Side-chain replacements in a nanobody against bacterial nitrogen regulatory protein P-II

Target, P-II: MKLLFIIYDVDFDEDVMEMLNSLGITGFTKWDRVLGKGKNSEPRLDNPVWPGFKCAVAAVISDDDQERTLEDLKKFSLRLDGKGFKVFVLPVLTVI

Starting binder, a 122-residue nanobody (VHH): QVQLQESGGGLVQAGGSLRLSCAASGNNVRFVAMGWYRQAPGKERELVAGIYRRGITFYADSVKGRFTISRDNAKNTVYLQMNSLKPEDTAVYYCAVRVRFLEDLGKFEDYWGQGTQVTVSS

Co-folded model of the target and the binder:
């Protein structure tokens, strides 16, 4: 079993939810509003100031689903050039 | 091309209510965030309220509890219900939207409406 911990800019929330649904990931915990400070964030001073917060998702996936799931998550990250979307994959020894 | 059509401004007495609407249209875009800014004479434009597509909202402290933002995703329309209006709410109110182009996941652009005057008389 693996734990997916996904942290992303709120701007991508619908895209992330659609991707989780297409992957069959229906059981997850979501934090709709978290604060984070990124090392590589660029200021966007010529745009309207929208409150900058992130979403987070935690989901447990089976090892059988891992290859397809990680492939799709990597494709999404590559389309964003790694900006505003991070996935941490952690081993899970047991779930109670 | 993104187009914004605002409506609902006008003159109202203090304690009254107004409802602003902004209908957005555009090809091959997703309206990620929609909201309202305002600018009073001699002041900088400030955020009033915003709403993300999945319903996450935010408000300036000065309007919390008096204003309610909502959106209809099928019509790409954002609404601002303004209750208990005060003379200090007098400003030009601008619809603002953040779009993402469907072909370029990492590209966001922001668009402004032409503004609608809200005047609250004492």
């Amino acid at each position: 079993m693996k734990l997916l911990f996904i942290i992303y800019d709120v701007d991508f929330d619908e895209d992330v939810m659609e991707m989780l649904n297409s992957l069959g990931i229906t059981g997850f915990t979501k934090w709709d509003r978290v604060l984070g400070k990124g090392k590589n964030s660029e200021p966007r001073l010529d745009n309207p100031v929208w409150p900058g917060f992130k979403c987070a998702v935690a989901a447990v996936i089976s090892d059988d689903d891992q290859e397809r799931t990680l492939e799709d998550l990597k494709k999404f990250s590559l389309r964003l050039d790694g900006k505003g979307f991070k996935v941490f994959v952690l081993p899970v020894l047991t779930v109670i | 091309q993104v187009q914004l059509q605002e409506s609902g401004g006008g003159l109202v007495q203090a304690g009254g209510s107004l409802r602003l609407s902004c209908a957005a249209s555009g090809n091959n875009v997703r309206f990620v965030a929609m909201g309202w800014y305002r600018q009073a004479p001699g002041k900088e434009r400030e955020l009033v309220a915003g709403i993300y597509r999945r319903g996450i909202t935010f408000y300036a402290d000065s309007v919390k509890g008096r204003f309610t933002i909502s959106r209809d995703n099928a019509k790409n329309t954002v609404y601002l219900q303004m209750n208990s209006l005060k003379p200090e709410d007098t400003a030009v109110y601008y619809c603002a939207v953040r779009v993402r182009f469907l072909e370029d996941l990492g590209k966001f652009e922001d668009y402004w409406g032409q503004g609608t005057q809200v005047t609250v008389s004492s």

The target site combines an acidic stretch from V10 to E18, a loop bearing P48, V49, W50, P51 and F53, and flanking patches around D32 and L80. All structures and binding effects here come from calculation rather than experiment. Numbering is sequential along each chain, not an antibody scheme. Replacements are always in the binder, and each variant is compared with the parent sequence, the best design up to that point.

1. I56 in CDR2 lies against target D32 and F53, and L105 in CDR3 against target D15, F76, R79 and L80. What follows from I to R at position 56 and L to Y at position 105? Result: Predicted binding is weaker. The variant has no reliable placement on the target, so contacts cannot show which replacement is responsible.

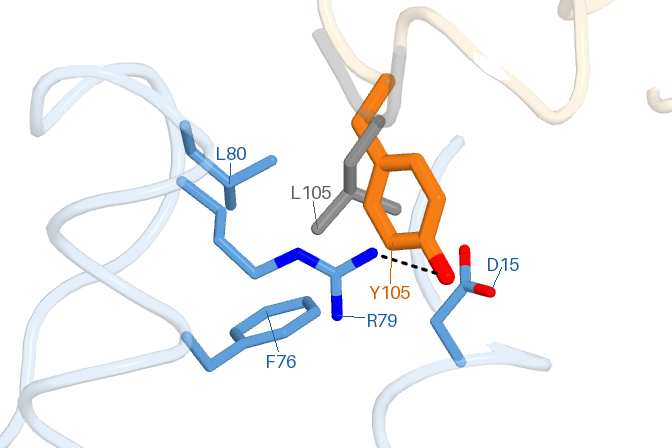
L to Y at position 105 near target D15, F76, R79 and L80, with the old side chain gray, the new one orange and target residues blue. The close-ups each come from a single predicted structure, whose polar contacts are dashed; only those that persist from model to model count as bonds in the text.

2. Y52 in CDR2 touches target V10 and F53, while R100 in CDR3 forms a salt bridge with target D15. How do Y to W at position 52 and R to Q at position 100 fare? Result: The pair is computed to be favorable and enters the parent sequence. W52 adds packing on target W50 and P51 and a hydrogen bond to D11, while Q100 hydrogen-bonds to target D15. The larger ring plausibly fills this nonpolar surface better, though its share is not isolated.

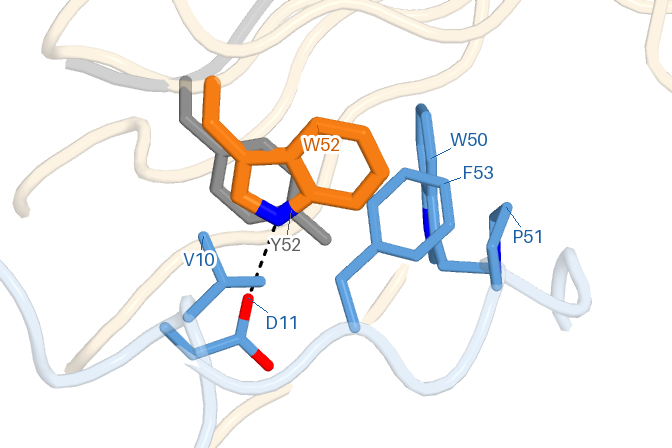
Y to W at position 52, with target V10, D11, W50, P51 and F53.

3. R54 in CDR2 pairs with target D13 and touches M17, but sits near the like-charged target K30. F108 in CDR3 rests on target D11 and F12. What about R to N at position 54 and F to Y at position 108? Result: The variant is predicted to be neutral and is not kept. N54 hydrogen-bonds to target D13, and Y108 to target D11. Losing the salt bridge may be offset by these bonds and by relief of the repulsion.

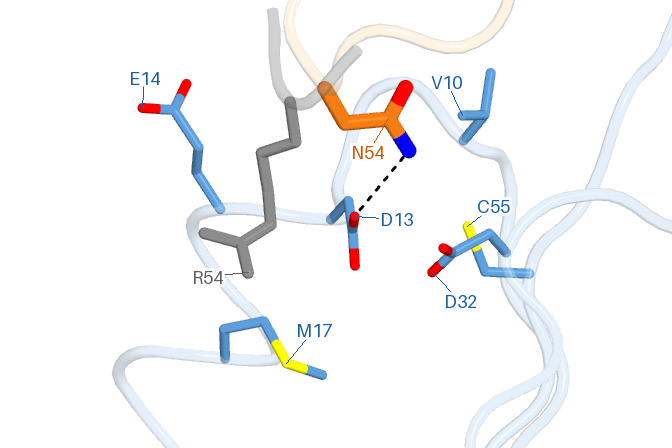
R to N at position 54, near target D13, E14 and M17.

4. V32 in CDR1 touches target D11, R53 in CDR2 pairs with target E14, and Q100 bonds to target D15. What comes of V to K at position 32, R to Y at position 53 and Q to F at position 100? Result: Predicted binding is about the same, so the parent sequence stays. K32 forms salt bridges with target E14 and D15, Y53 only packs on E14, and F100 lies against target D11 and F12. The new charge pairs may simply substitute for the lost polar contacts.

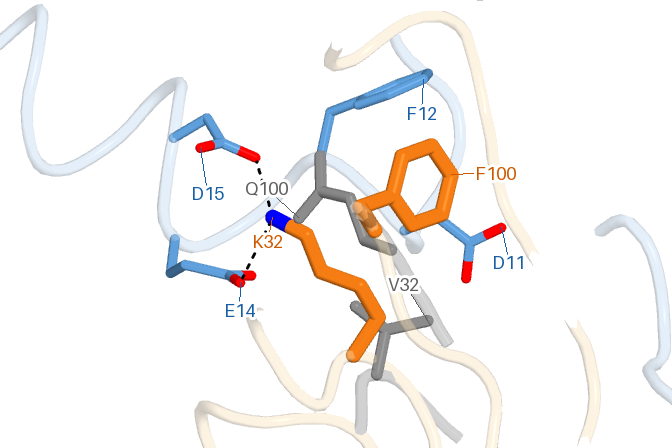
V to K at position 32 and Q to F at position 100, with target D11, F12, E14 and D15.

5. R30 in CDR1 forms salt bridges with target E14, D15 and E18, and W52 covers target V10, W50, P51 and F53. What is the effect of R to I at position 30 and W to Y at position 52? Result: The variant is inferior by the score. I30 only grazes target E14, and Y52 keeps the bond to target D11 but no longer reaches W50 or P51. Reduced ring coverage may contribute, although the salt bridges disappear too.

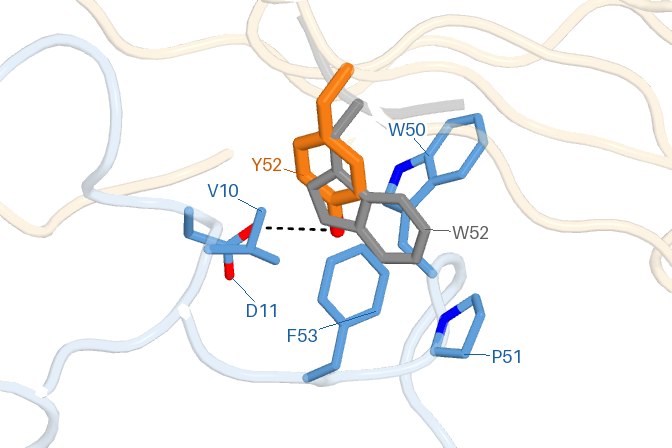
W to Y at position 52, with target V10, D11, W50, P51 and F53.

6. R30 faces the target's acidic stretch, while M34 and G35 in CDR1 just brush target W50. What happens with R to N at position 30, M to Y at position 34 and G to N at position 35? Result: The combination is predicted to be strongly deleterious. No dependable binding arrangement emerges. Position 34 usually points into a nanobody's core, so a disturbed fold is one possible cause.

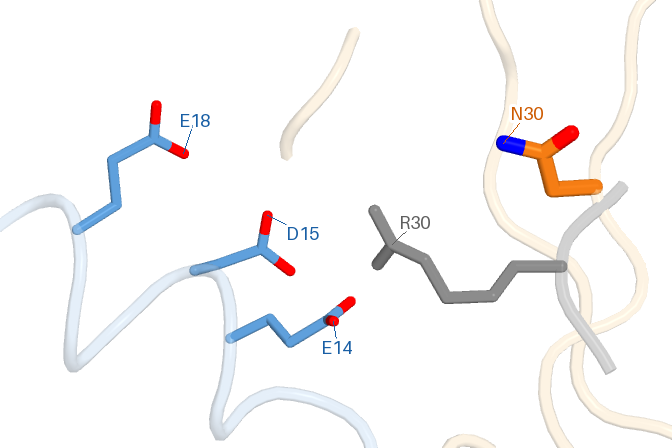
R to N at position 30, near target E14, D15 and E18.

7. In CDR3, D110 touches target P48 and hydrogen-bonds to W50, and Y111 grazes target P48. How does the binder respond to D to R at position 110 and Y to R at position 111? Result: These replacements are expected to hurt. R110 makes only glancing contact with target V49 and W50, and R111 has no lasting partner. Arginine cannot accept a hydrogen bond from the tryptophan ring as aspartate can, which may explain the decline.

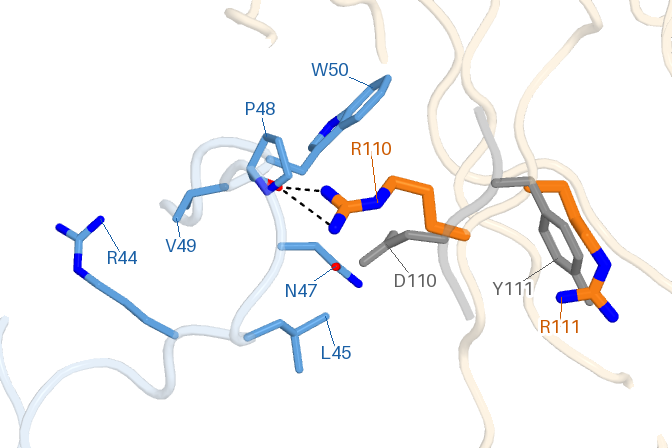
D to R at position 110 and Y to R at position 111, near target P48, V49 and W50.

8. G35 and Y111 make only marginal contact with target W50 and P48, respectively. What do G to L at position 35 and Y to F at position 111 do? Result: Predicted binding weakens. L35 packs on target W50 and P51, but binder A33, W52 and F58 each lose contact with one of them, and F111 holds no steady contact. The leucine probably crowds its neighbors away from the loop.

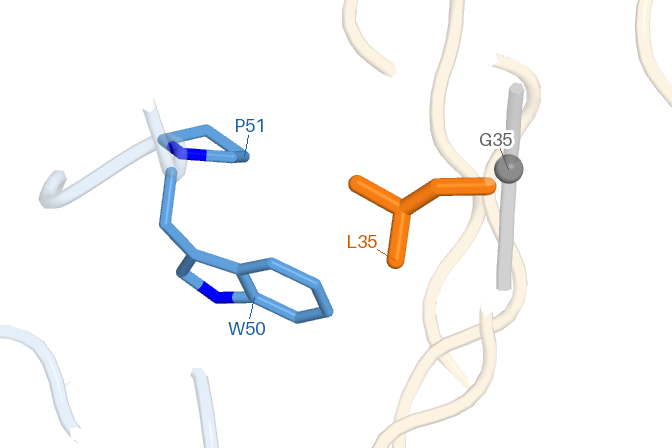
G to L at position 35, with target W50 and P51.

9. A33 in CDR1 lies on target W50. In CDR3, D104 has no steady partner and G106 skims target F12 and L80. What follows from A to V at position 33, D to N at position 104 and G to S at position 106? Result: The variant is superior by the score and becomes the parent sequence. V33 stays on target W50, N104 grazes target D81, and S106 packs on target L80 and hydrogen-bonds to D81. That bond and the removal of a negative charge near D81 could both help.

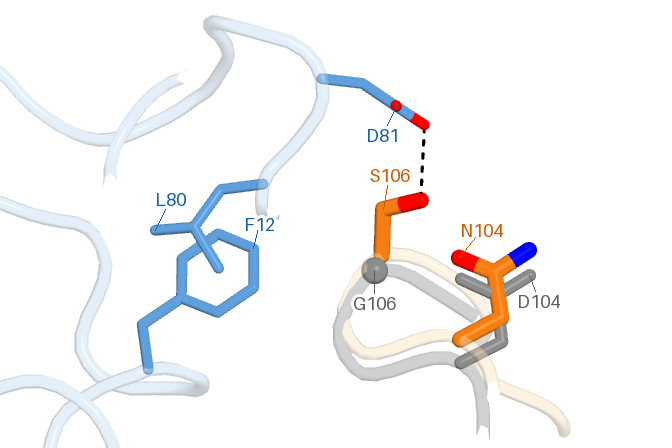
G to S at position 106 and D to N at position 104, with target F12, L80 and D81.

10. V33 rests on target W50, L105 on target L80, and D110 touches target V49 and bonds to W50. How do V to S at position 33, L to F at position 105 and D to E at position 110 fare? Result: The set is computed to be unfavorable. F105 adds target F76 and R79, but binder S106 lets go of target D81. S33 scarcely reaches target W50 and E110 lacks the bond to it. These losses seem to outweigh the ring's extra packing.

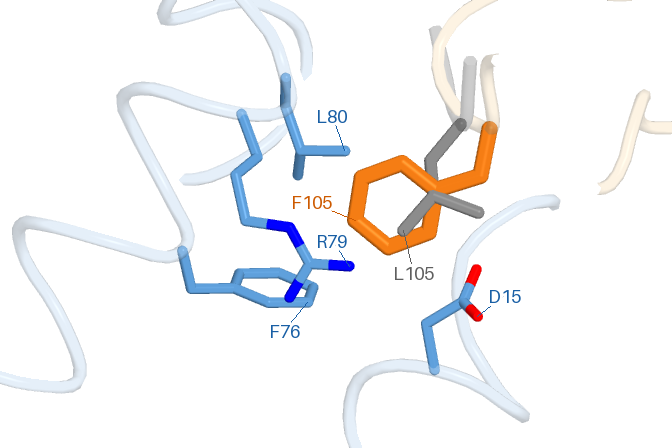
L to F at position 105, with target D15, F76, R79 and L80.

11. R30 pairs with target D15 and E18, and I56 touches target D32 and F53. What about R to T at position 30 and I to V at position 56? Result: The effect is predicted to be neutral, leaving the parent sequence unchanged. T30 makes no lasting contact, while V56 adds target V10 and R33. Either the salt bridges are worth little or the new packing compensates.

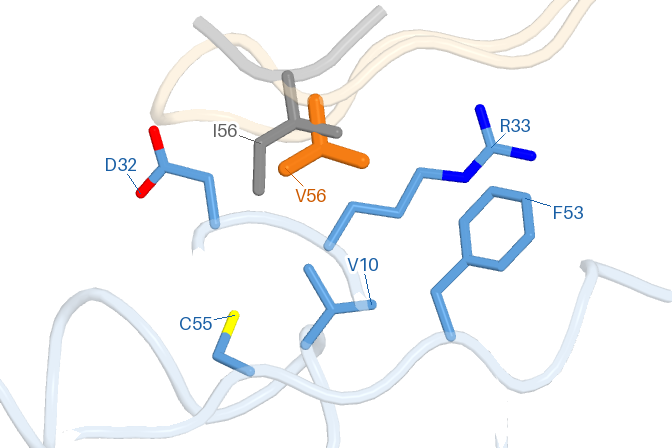
I to V at position 56, near target V10, D32, R33 and F53.

12. I56 lies against target D32 and F53, and L105 against target L80. What comes of I to L at position 56 and L to I at position 105? Result: Predicted binding is stronger, and both replacements join the parent sequence. L56 trades target D32 for R33 while keeping F53, and I105 touches target D15 and R79 as well as L80. Size and charge are unchanged, so a better fit of shape is the likely reason.

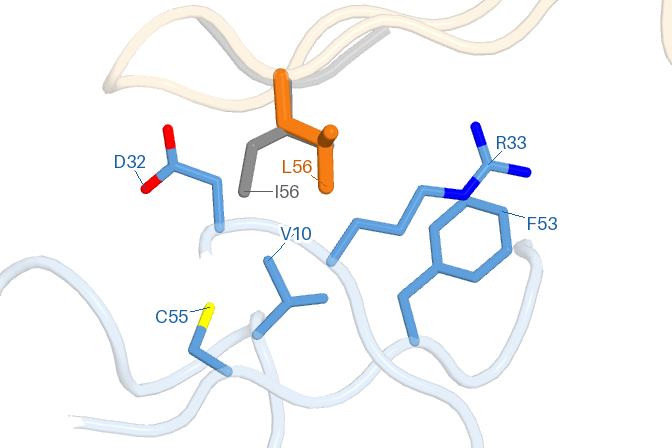
I to L at position 56, near target D32, R33 and F53.

13. W52 packs on target V10, P51 and F53 and bonds to D11, while D110 bonds to target W50. What happens with W to F at position 52 and D to K at position 110? Result: The pair is expected to hurt. F52 retains only target V10 and F53, and K110 leaves target V49 and W50 for D46. Neither can reproduce its predecessor's hydrogen bond, a probable source of the loss.

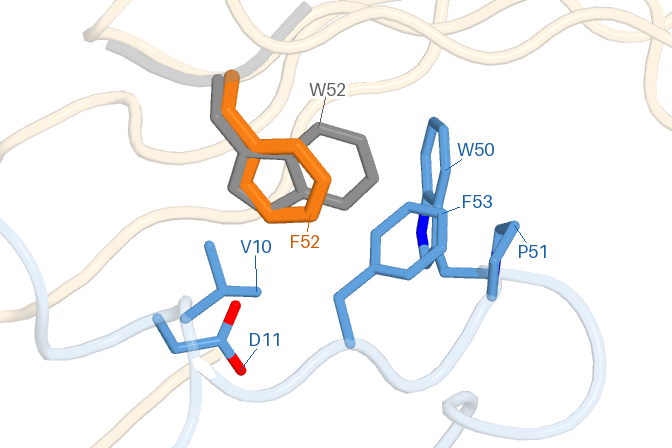
W to F at position 52, with target V10, D11, W50, P51 and F53.

14. R53 has a salt bridge to target E14, and D110 touches target V49 and bonds to W50. What is the effect of R to G at position 53 and D to N at position 110? Result: The variant is level by the score and is not adopted. G53 hardly touches target E14, while N110 preserves both of the aspartate's contacts. This suggests that the salt bridge is dispensable and that position 110 needs a short hydrogen-bond acceptor more than a charge.

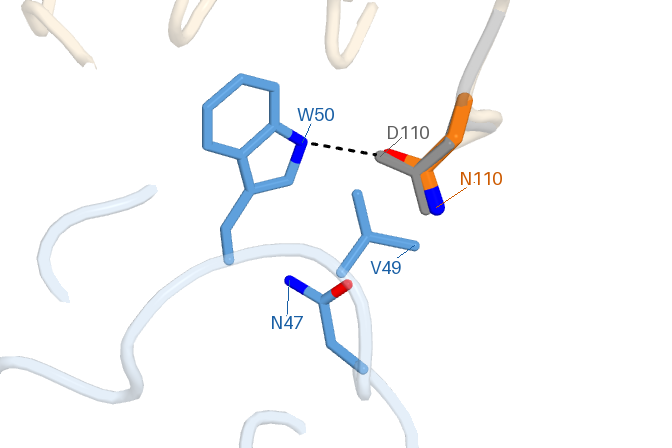
D to N at position 110, with target N47, V49 and W50.

15. F58 in CDR2 covers target P51 and F53, and F108 covers target D11 and F12. What do F to M at position 58 and F to Y at position 108 do? Result: The change is predicted to be deleterious. M58 keeps only target P51, and Y108 merely brushes target R44. Y108 was tolerated in variant 3, so suspicion falls on the lost ring at position 58, though the tyrosine also sits differently here.

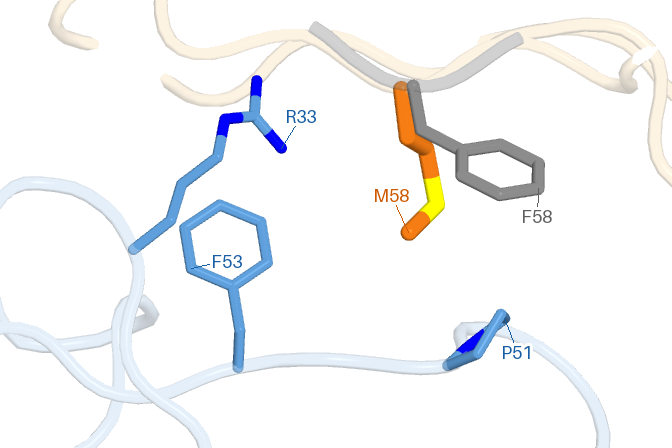
F to M at position 58, with target R33, P51 and F53.

16. F58 rests on target P51 and F53, and I105 on target D15, R79 and L80. How do F to D at position 58 and I to F at position 105 fare? Result: Predicted binding is much weaker. D58 only skims target R33 and P51, F105 misses target L80, and binder D110 loses its bond to target W50. A small charged group is probably a poor substitute for a ring on this nonpolar surface.

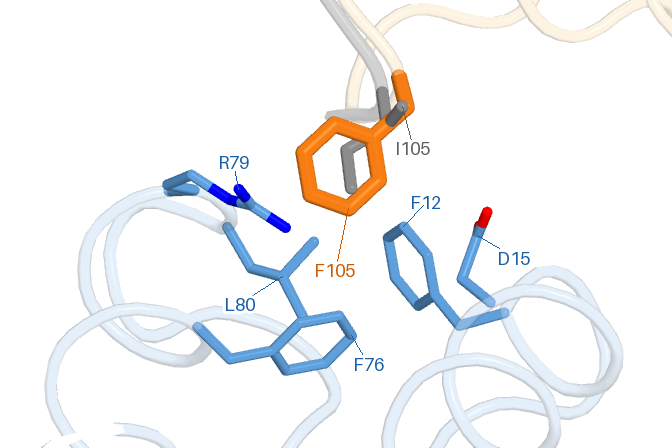
I to F at position 105, near target D15, R79 and L80.

17. V33 touches target W50, R54 pairs with target D13 and touches E14 and M17, and F108 lies on target D11 and F12. What follows from V to H at position 33, R to M at position 54 and F to I at position 108? Result: The variant is inferior by the score. H33 still meets target W50, M54 packs on target V10, D13 and D32, and I108 keeps only target F12. Losing the polar bond to D13 and the packing on D11 may both count.

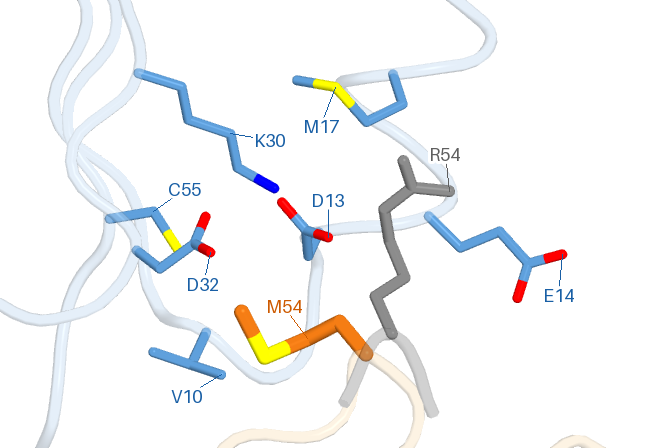
R to M at position 54, near target V10, D13, E14, M17 and D32.

18. V32 lies against target D11, and M34 grazes target W50. What about V to K at position 32 and M to D at position 34? Result: The pair is computed to be unfavorable. K32 gains a salt bridge to target E14 and a bond to the D11 backbone, but binder W52 loses its own bond to D11. D34 still only grazes target W50. Since K32 was tolerated in variant 4, a charge in the nanobody's core is the likelier cause.

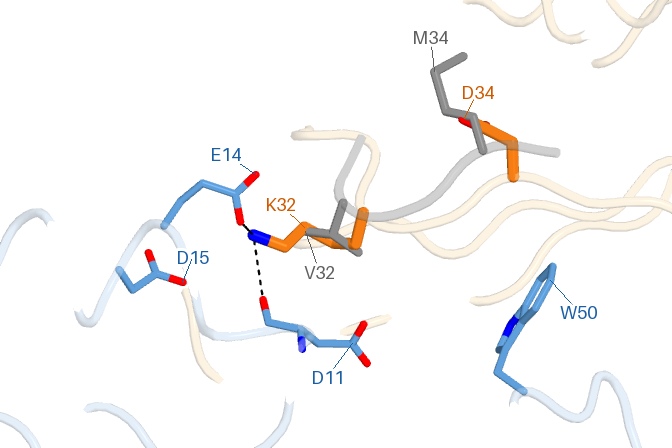
V to K at position 32 and M to D at position 34, with target D11, E14, D15 and W50.

19. R54 pairs with target D13, and L56 touches target R33 and F53. R98 in CDR3 pairs with target D11, bonds to N47 and packs on W50, despite the nearby target R44. What comes of R to Q at position 54, L to F at position 56 and R to G at position 98? Result: Predicted binding falls sharply. Q54 bonds to target D13 and the V10 backbone, F56 gains target V10 and D32 but loses F53, and G98 scarcely reaches target W50. Removing the three interactions of R98 is the most plausible cause, though it is not tested alone.

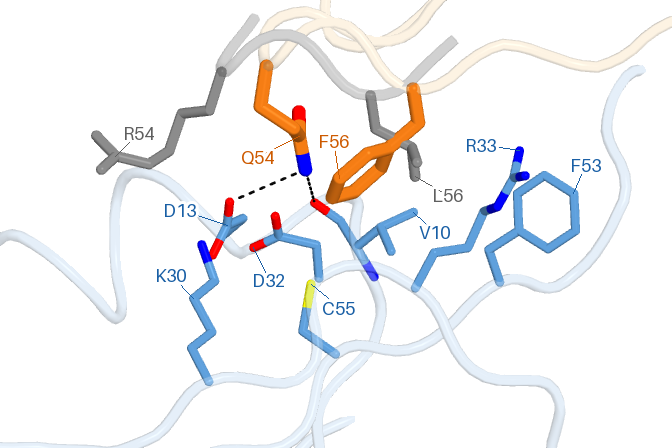
R to Q at position 54 and L to F at position 56, near target V10, D13, D32, R33 and F53.

The best design overall is variant 12, which also carries the replacements from variants 2 and 9. Its predicted binding is far stronger than the starting binder's, with moderate confidence in the modelled interface.

Final binder: QVQLQESGGGLVQAGGSLRLSCAASGNNVRFVVMGWYRQAPGKERELVAGIWRRGLTFYADSVKGRFTISRDNAKNTVYLQMNSLKPEDTAVYYCAVRVQFLENISKFEDYWGQGTQVTVSS

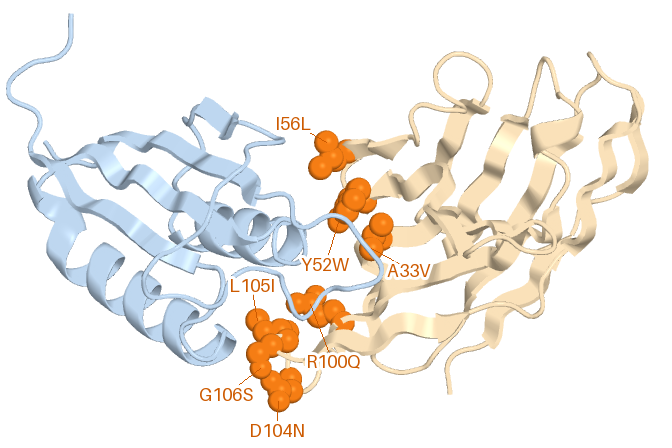
The whole final complex, with the target pale blue, the binder pale orange and side chains that differ from the start as orange spheres.

Because every variant combines replacements, the preferences of single positions remain inferences. The predictions favor covering the target's V49 to F53 loop with binder W52 and F58 and a small nonpolar V33, supported by framework Y37 and L47. They also favor R98, linking target D11 and W50, and a short acceptor, D or N, at position 110 for the bond to W50. Around target L80 and D81, the preferred combination is I105 with a small hydrogen-bonding S106 and an uncharged N104. Position 56 suits an aliphatic residue, leucine in the best design, and F108 supplies a ring against target D11 and F12.

Salt bridges from binder positions 30, 53, 54 and 100 to the target's acidic stretch appear replaceable in some combinations. The predictions argue against smaller rings at position 52, losing the ring at 58, aromatics at 105, long side chains at 110, glycine at 98, bulk at 35, and disturbing M34.